The target was a DUF6292 domain-containing protein from Saccharopolyspora, possibly a single domain of the full protein. The site lay across several beta strands and their neighbouring loops, a surface with both hydrophobic and charged side chains.

Target sequence: MDPTSRAADGLVNYINSVTDHLGSDVYEVDIDVEDVLATAIILVRPRVPTLVELPLLLTWDEVNGWALRVEIGDGDTTVLGYLGEDILPDAGLVEGFLAAAASGDHPGTVFPPGFRQPERNDDLEVRLAQLV

Starting nanobody (VHH) sequence: EVQLLESGGGEVQPGGSLRLSCAASGSSGRILRWSWYRQAPGKQREWVSTITGGDVIDYAESVKGRFTISRDNAKNTLYLQMSSLRAEDTAVYYCARLDLSKGDDLNYILYWGQGTLVTVKP

The two are predicted to dock like this:
């Protein structure tokens, strides 16, 4: 994503609106629009209680949208789930996704949604540019 | 690739103190979280404390006020200062680090150390 574009500004606004909605559940936000793939990484306070209080990591990327990840086992992180359906869902849906995981549920889907193809012939940048 | 090596474990009396170290070697992407976990005999591994890439710190309730996490970026080392130790703190302590590696693909890579034993005598 072009870091000087309106779409990049729109992504920052969108992620900030989601993290503002999550409030005190957010420790740290990192938004990266300067690489080939735009990402947001959100370190959150809620933990998975049924997995010995393992920390959750909330992520967004332009290929698969929202995901929750856990630090589990030896070697690899595990994707707990992808929110799916929409790459830019309302903040309330993201909050519900996080809350479900923190209650011990398995929200979303384990299958990566694959919203963005290499040809970038979707409407993501157009949608983001409208959020400036 | 990152390798993590814990040290500083040993035997201690109740109320005593120990300082654990976790030296990281090798190269990887950006640090997202650097954490301590512990595993007592017959129990599942439990989270103890985390320091984030942005230096945000959190603790498990059972160790809050007694343990202090810190890191030294120049030495690529994570620390856990343990004070007011109790018998229930007896465990193998593990260092874990979650890194983000960005190239053509996004890689969330979790590294584990081999552990260091802390024994608090009854």
């Amino acid at each position: 994503m072009d870091p000087t574009s309106r779409a990049a500004d729109g992504l920052v606004n969108y992620i900030n609106s989601v993290t503002d909605h999550l409030g005190s559940d957010v420790y740290e936000v990192d938004i990266d629009v300067e690489d080939v793939l735009a990402t947001a990484i959100i370190l959150v306070r809620p933990r998975v209680p049924t997995l010995v209080e393992l920390p959750l990591l909330l992520t967004w990327d332009e290929v698969n949208g929202w995901a929750l990840r856990v630090e589990i086992g030896d070697g690899d992180t595990t994707v707990l789930g992808y929110l799916g359906e929409d790459i830019l869902p309302d903040a309330g849906l993201v909050e519900g996704f996080l809350a479900a995981a923190a209650s011990g549920d398995h929200p979303g889907t384990v299958f990566p949604p694959g919203f963005r193809q290499p040809e970038r012939n979707d409407d993501l940048e157009v949608r983001l540019a409208q959020l400036v | 690739e990152v390798q993590l090596l814990e040290s500083g474990g040993g035997e201690v009396q109740p109320g005593g103190s120990l300082r654990l170290s976790c030296a990281a070697s090798g190269s990887s992407g950006r640090i997202l979280r650097w954490s301590w976990y512990r595993q007592a005999p017959g129990k599942q591994r439990e989270w103890v404390s985390t320091i984030t890439g942005g230096d945000v710190i959190d603790y498990a309730e059972s160790v809050k006020g007694r343990f202090t996490i810190s890191r030294d970026n120049a030495k690529n080392t994570l620390y856990l200062q343990m004070s007011s130790l109790r018998a229930e703190d007896t465990a193998v302590y593990y260092c874990a680090r979650l890194d983000l590696s960005k190239g053509d693909d996004l890689n969330y890579i979790l590294y584990w150390g081999q552990g260091t034993l802390v024994t608090v005598k009854p």

All structures and binding effects here came from computation, not measurement. Residues were numbered sequentially along each chain, not by an antibody scheme. Each trial made a swap in the best design so far, called the parent, and was compared with it.

## Trial 1: Leu100Glu

Leu100Glu, in the binder's CDR3 loop, lowered predicted affinity. The swap replaced a hydrophobic side chain with a negatively charged one. Neither the starting design nor the variant could be placed reliably on the target, so no contact explained the loss.

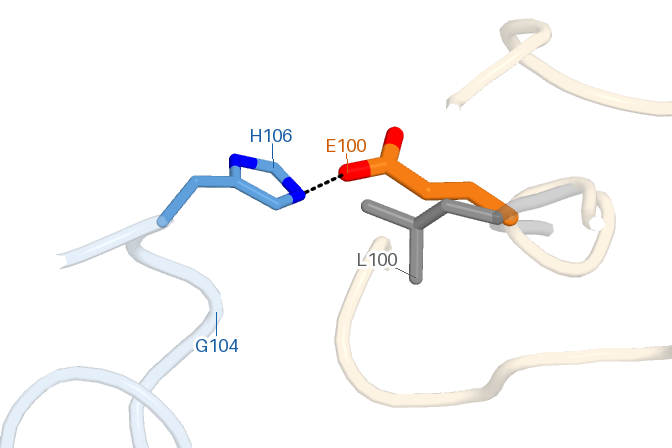
Leu100Glu, with the old binder laid onto the new pose, showing the old side chain in gray, the new in orange, and target Gly104 and His106 in blue. Only one of the repeated predictions is pictured each time, with dashes for its possible hydrogen bonds; the text goes by what most predictions agree on, which may be fewer bonds.

## Trial 2: Arg33Lys

Predicted binding was weaker with Arg33Lys in CDR1. Lysine kept the positive charge but gave up arginine's broad, hydrogen-bonding guanidinium group. With the binder's placement uncertain before and after, the cause remained open.

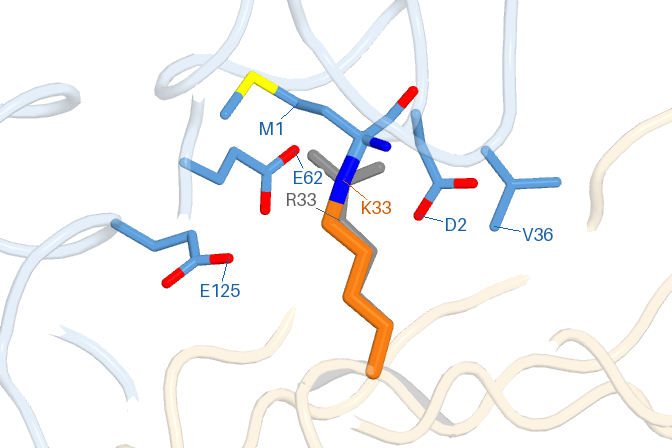
Arg33Lys, with the old binder laid onto the new pose, and target Met1, Asp2, Val36, Glu62 and Glu125.

## Trial 3: Tyr108Arg

Tyr108Arg in CDR3 had a negative predicted effect. An aromatic ring gave way to a flexible, positively charged side chain, and there was still no dependable interface to interpret.

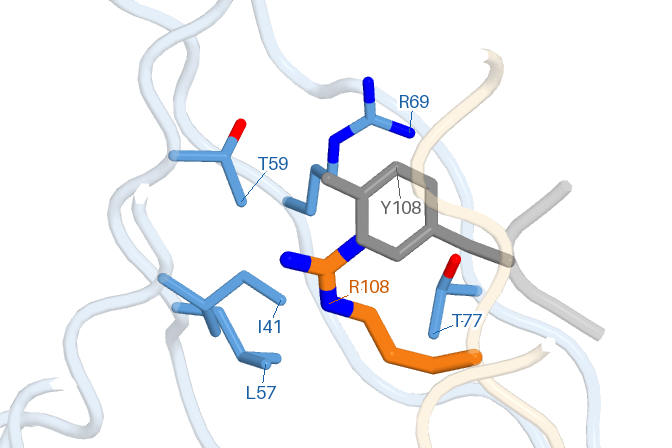
Tyr108Arg with target Ile41, Leu57, Thr59, Arg69 and Thr77.

## Trial 4: Leu32Met

Leu32Met in CDR1 made the nanobody less likely to bind, by the model. Methionine kept the position hydrophobic but was longer and unbranched. The binding geometry stayed unresolved, and the starting design remained the parent.

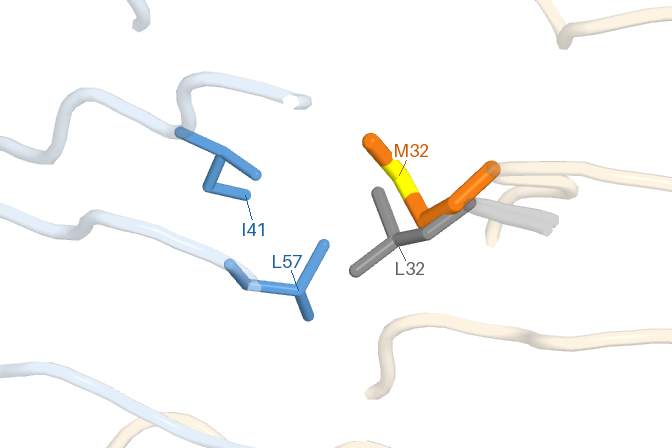
Leu32Met with target Ile41 and Leu57.

## Trial 5: Leu110Ser

Leu110Ser in CDR3 raised predicted affinity, and the variant became the parent. The binder now took up a well-defined position. Its Ser110 lay against target Glu71 and hydrogen-bonded to the backbone of Glu71 and Gly73, while its own backbone paired with that of target Gly75. A small hydroxyl side chain probably suited this loop because it could approach exposed backbone groups, to which leucine's bulkier hydrocarbon could offer no hydrogen bond.

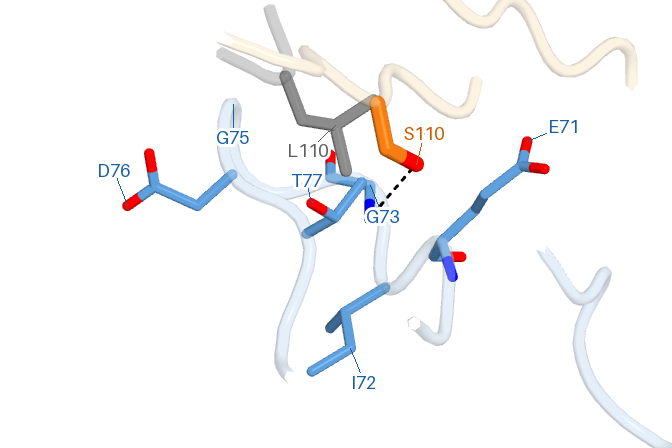
Leu110Ser with target Glu71, Ile72, Gly73, Gly75, Asp76 and Thr77.

## Trial 6: Tyr108Asp

With Tyr108Asp, predicted binding was far weaker. In the parent, the tyrosine rested on target Ile41, Leu57, Thr59, Arg69 and Thr77, and its backbone hydrogen-bonded to Thr77. With aspartate, the binder lost its reliable placement. A short, charged side chain was probably unable to cover this partly hydrophobic patch, and costly to remove from water.

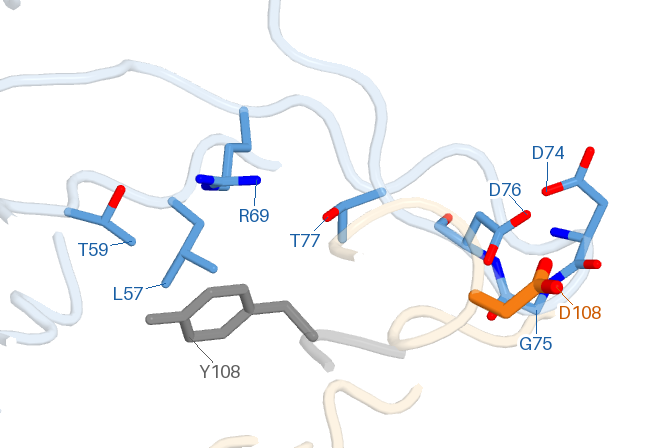
Tyr108Asp, laid onto the earlier design's pose, with target residues including Leu57, Thr59, Arg69 and Thr77.

## Trial 7: Tyr108Phe

The predicted effect of Tyr108Phe was positive, and the swap was carried forward. Phenylalanine kept the same target neighbours and the backbone pairing with Thr77, although a further hydrogen bond from its backbone to Thr77 disappeared. The patch seemed to prefer a ring without a polar hydroxyl.

Changes elsewhere may also have contributed. Binder Ser110 gained a hydrogen bond to the side chain of target Glu71, binder Leu106 met target Thr59, and binder Arg45 met target Val52. Binder Leu32 lost contact with target Ile41.

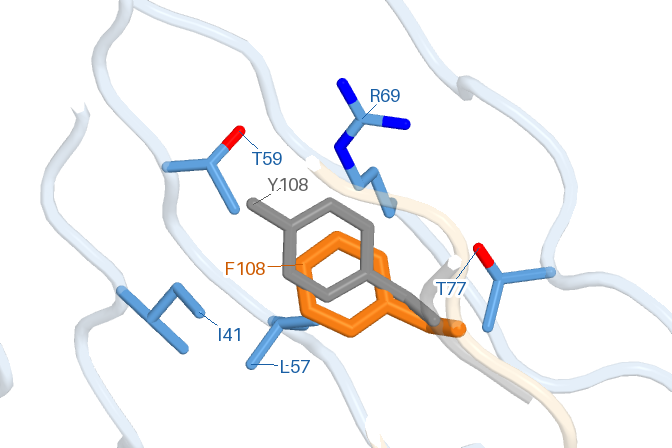
Tyr108Phe with target Ile41, Leu57, Thr59, Arg69 and Thr77.

## Trial 8: Ser110Pro

Predicted affinity was lower after Ser110Pro. Proline sat against target Glu71, Gly75 and Asp76 and preserved the backbone pairing with Gly75, but had no hydroxyl to bond with Glu71, which plausibly accounted for part of the loss.

Elsewhere, binder Trp47, Thr50 and Lys102 gained contacts with target Pro46, Tyr27 and Leu37, respectively. Binder Arg33, Arg45 and Val56 lost theirs with target Leu56, Val52 and Tyr27.

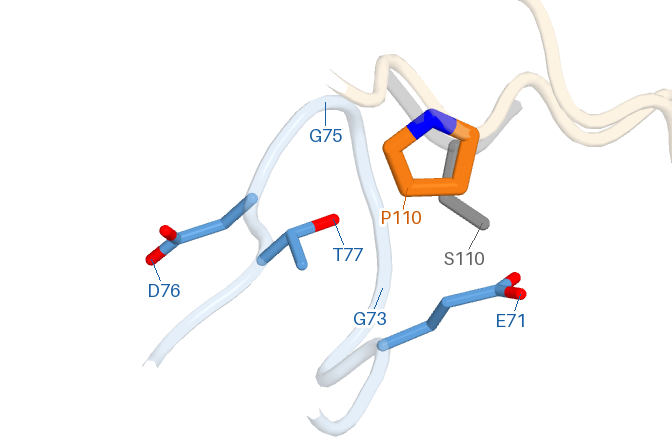
Ser110Pro with target Glu71, Gly73, Gly75, Asp76 and Thr77.

## Trial 9: Gly103Arg

Gly103Arg in CDR3 strengthened predicted binding and gave a new parent. Glycine had made no consistent contact with the target. Arginine formed salt bridges with target Asp30 and Asp32, hydrogen-bonded to Thr39 and the Asp30 backbone, and lay along Asp32 and Ile41. Its length and positive charge appeared well matched to this acidic strand.

Binder Trp47 also moved from target Arg47 to Pro46, and binder Arg45 and Leu106 lost contact with target Val52 and Thr59, respectively. Binder Asp104 came near target Asp35, a possible repulsion that did not cancel the gain.

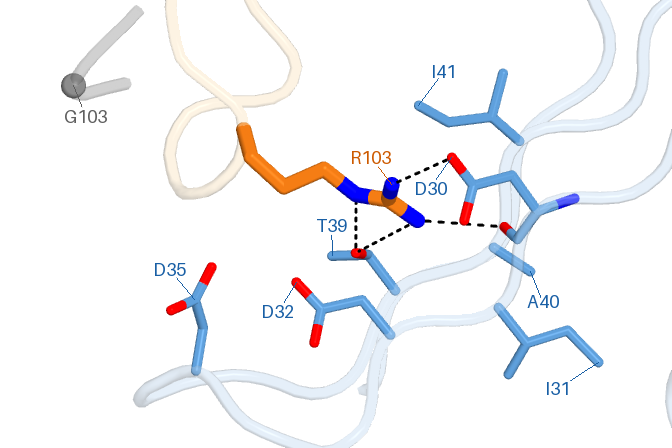
Gly103Arg, with the old binder laid onto the new pose, and target residues including Asp30, Asp32, Thr39 and Ile41.

## Trial 10: Asn107Asp

Asn107Asp in CDR3 left predicted affinity about the same, so the parent was retained. Asparagine had only grazed target Asp76, and aspartate put a like charge close to it. Any repulsion seemed to cost little, perhaps because water screened such a marginal contact.

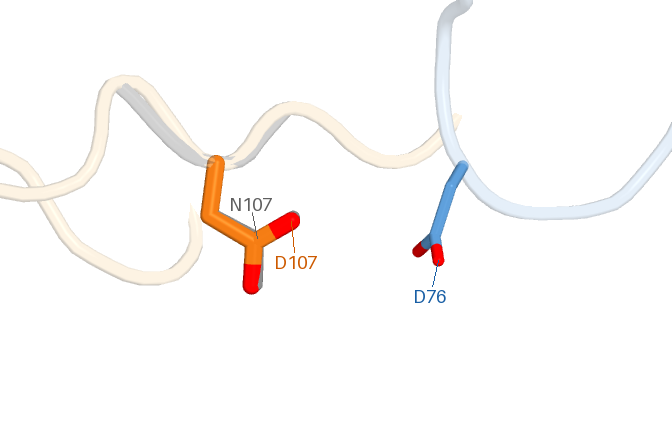
Asn107Asp with target Asp76.

## Trial 11: Val56Ile

The predicted effect of Val56Ile in CDR2 was roughly neutral, and valine stayed. Both branched hydrophobic side chains leaned on target Tyr27. Isoleucine's extra carbon reached no new partner, consistent with the lack of change.

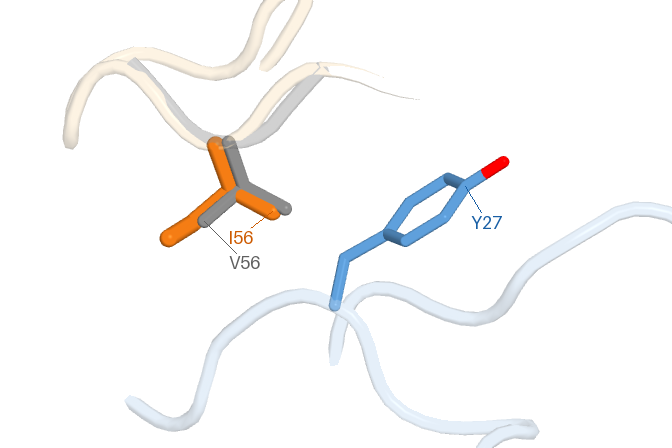
Val56Ile with target Tyr27.

## Trial 12: Phe108Tyr

Phe108Tyr, which restored tyrosine in a parent now carrying Arg103, made predicted affinity much lower. The ring kept the same target neighbours, and its backbone regained the additional hydrogen bond to Thr77. However, binder Ser110 lost its hydrogen bond to target Glu71, and binder Trp47 and Leu106 no longer rested on target Pro46 and Arg69. New contacts from binder Arg33, Tyr37 and Gln44 to target Val44, Pro55 and Thr50, respectively, did not compensate.

The direction agreed with trial 7, again suggesting that the hydroxyl was poorly accommodated. The contacts did not clearly explain why the difference was larger here.

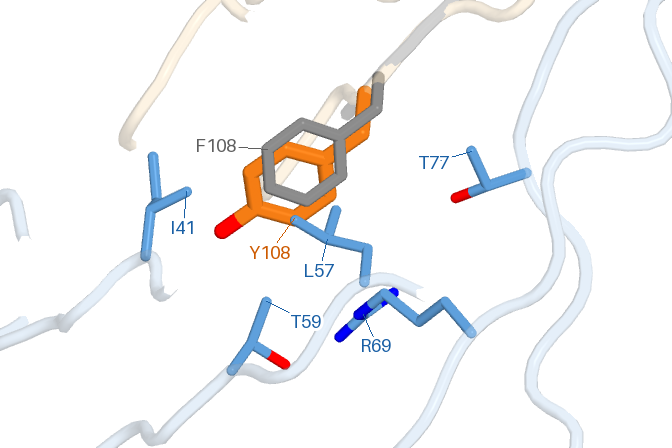
Phe108Tyr with target Ile41, Leu57, Thr59, Arg69 and Thr77.

## Trial 13: Ser110Tyr

By the model, the Ser110Tyr variant was less likely to bind. Tyrosine touched target Pro55 and Glu71 and kept the backbone pairing with Gly75, while binder Leu106 gained contact with target Ile41. The hydrogen bond to Glu71 was lost, probably because the large ring held its hydroxyl too far out to replace serine's.

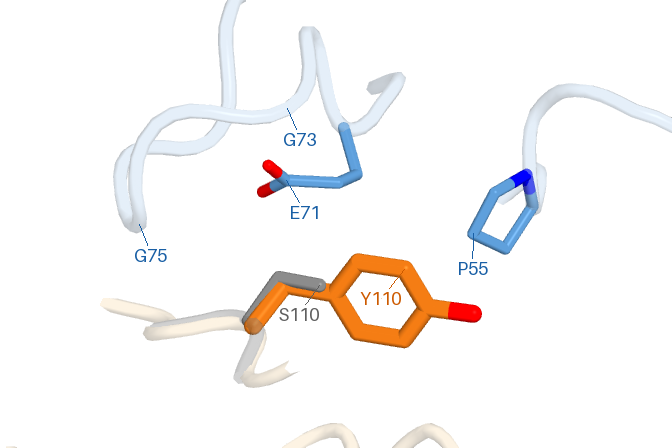
Ser110Tyr with target Pro55, Glu71, Gly73 and Gly75.

## Trial 14: Phe108Asn

Phe108Asn had a strongly negative predicted effect. Without the ring that had covered target Ile41, Leu57 and their neighbours, the complex could no longer be modelled with confidence. Since asparagine carried no charge, the result suggested that losing the aromatic surface was damaging in itself.

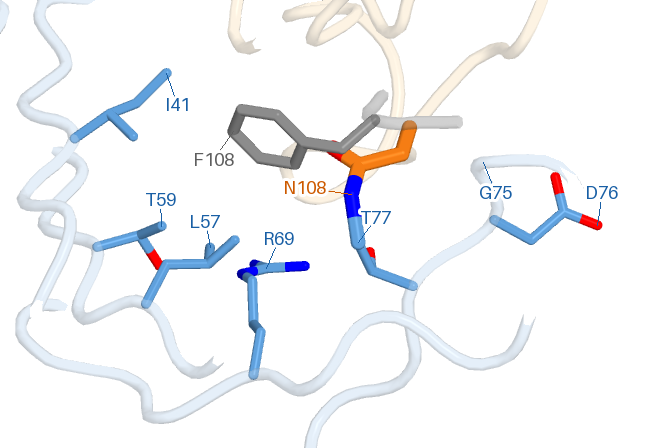
Phe108Asn with target residues including Ile41, Leu57, Thr59, Arg69 and Thr77.

## Trial 15: Ser110Asp

Predicted binding became much weaker with Ser110Asp. Serine had hydrogen-bonded to target Glu71, whereas the variant had no trustworthy placement at all. In the parent's geometry, aspartate would have faced that glutamate with another negative charge, making repulsion a likely cause.

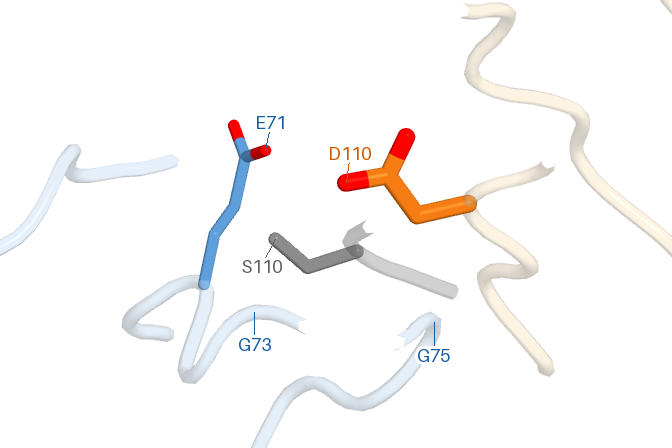
Ser110Asp with target Glu71, Gly73 and Gly75.

## Trial 16: Gly53Asn

With Gly53Asn in CDR2, predicted binding was essentially unchanged, and the swap was not kept. Like glycine, asparagine only brushed target Glu28, so the added amide apparently found little to do. Binder Thr50 gained contact with target Tyr27, while binder Arg33 lost its hydrogen bond to the backbone of target Leu56.

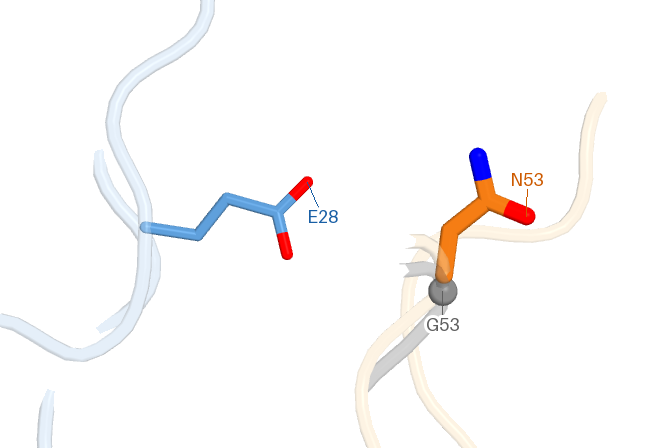
Gly53Asn with target Glu28.

## What the predictions favored

The best design in the series carried Gly103Arg + Tyr108Phe + Leu110Ser. It had a confidently modelled interface and far higher predicted affinity than the start.

Final sequence: EVQLLESGGGEVQPGGSLRLSCAASGSSGRILRWSWYRQAPGKQREWVSTITGGDVIDYAESVKGRFTISRDNAKNTLYLQMSSLRAEDTAVYYCARLDLSKRDDLNFISYWGQGTLVTVKP

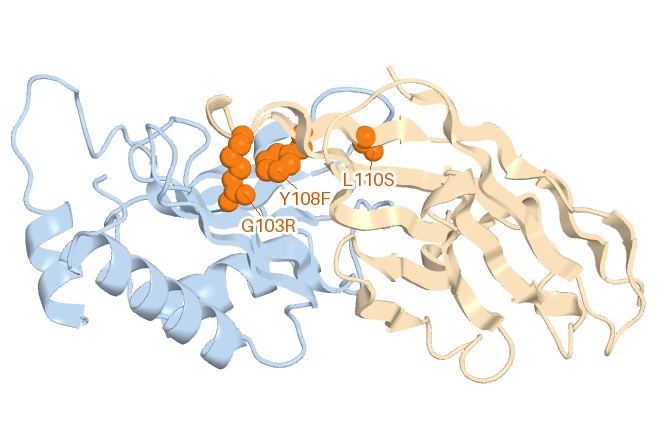
The whole final complex, with the target in pale blue, the binder in pale orange and the side chains that differ from the start as orange spheres.

The predictions favored a CDR3 that matched each part of the site with different chemistry. Binder position 103 did better with a long, positive arginine reaching target Asp30 and Asp32. Position 108 called for phenylalanine's nonpolar ring over target Ile41 and Leu57. Position 110 called for a small, uncharged hydrogen-bond donor, serine, beside target Glu71. The backbones of Phe108 and Ser110 also paired with the target loop at Thr77 and Gly75.

Around this core, binder Arg30, Arg33 and Asp58 formed modelled salt bridges with target Asp30, Glu71 and Arg45, respectively, and binder Leu32 and Leu100 covered target Leu43 and Ile41. The swaps tried at binder positions 53, 56 and 107 made little difference.

The predictions disfavored Leu32Met, Arg33Lys and Leu100Glu, though these were tried only in the poorly placed starting design. The clearest things to avoid were a charged or polar side chain at binder position 108, even tyrosine, and a bulky residue, proline or especially aspartate at position 110.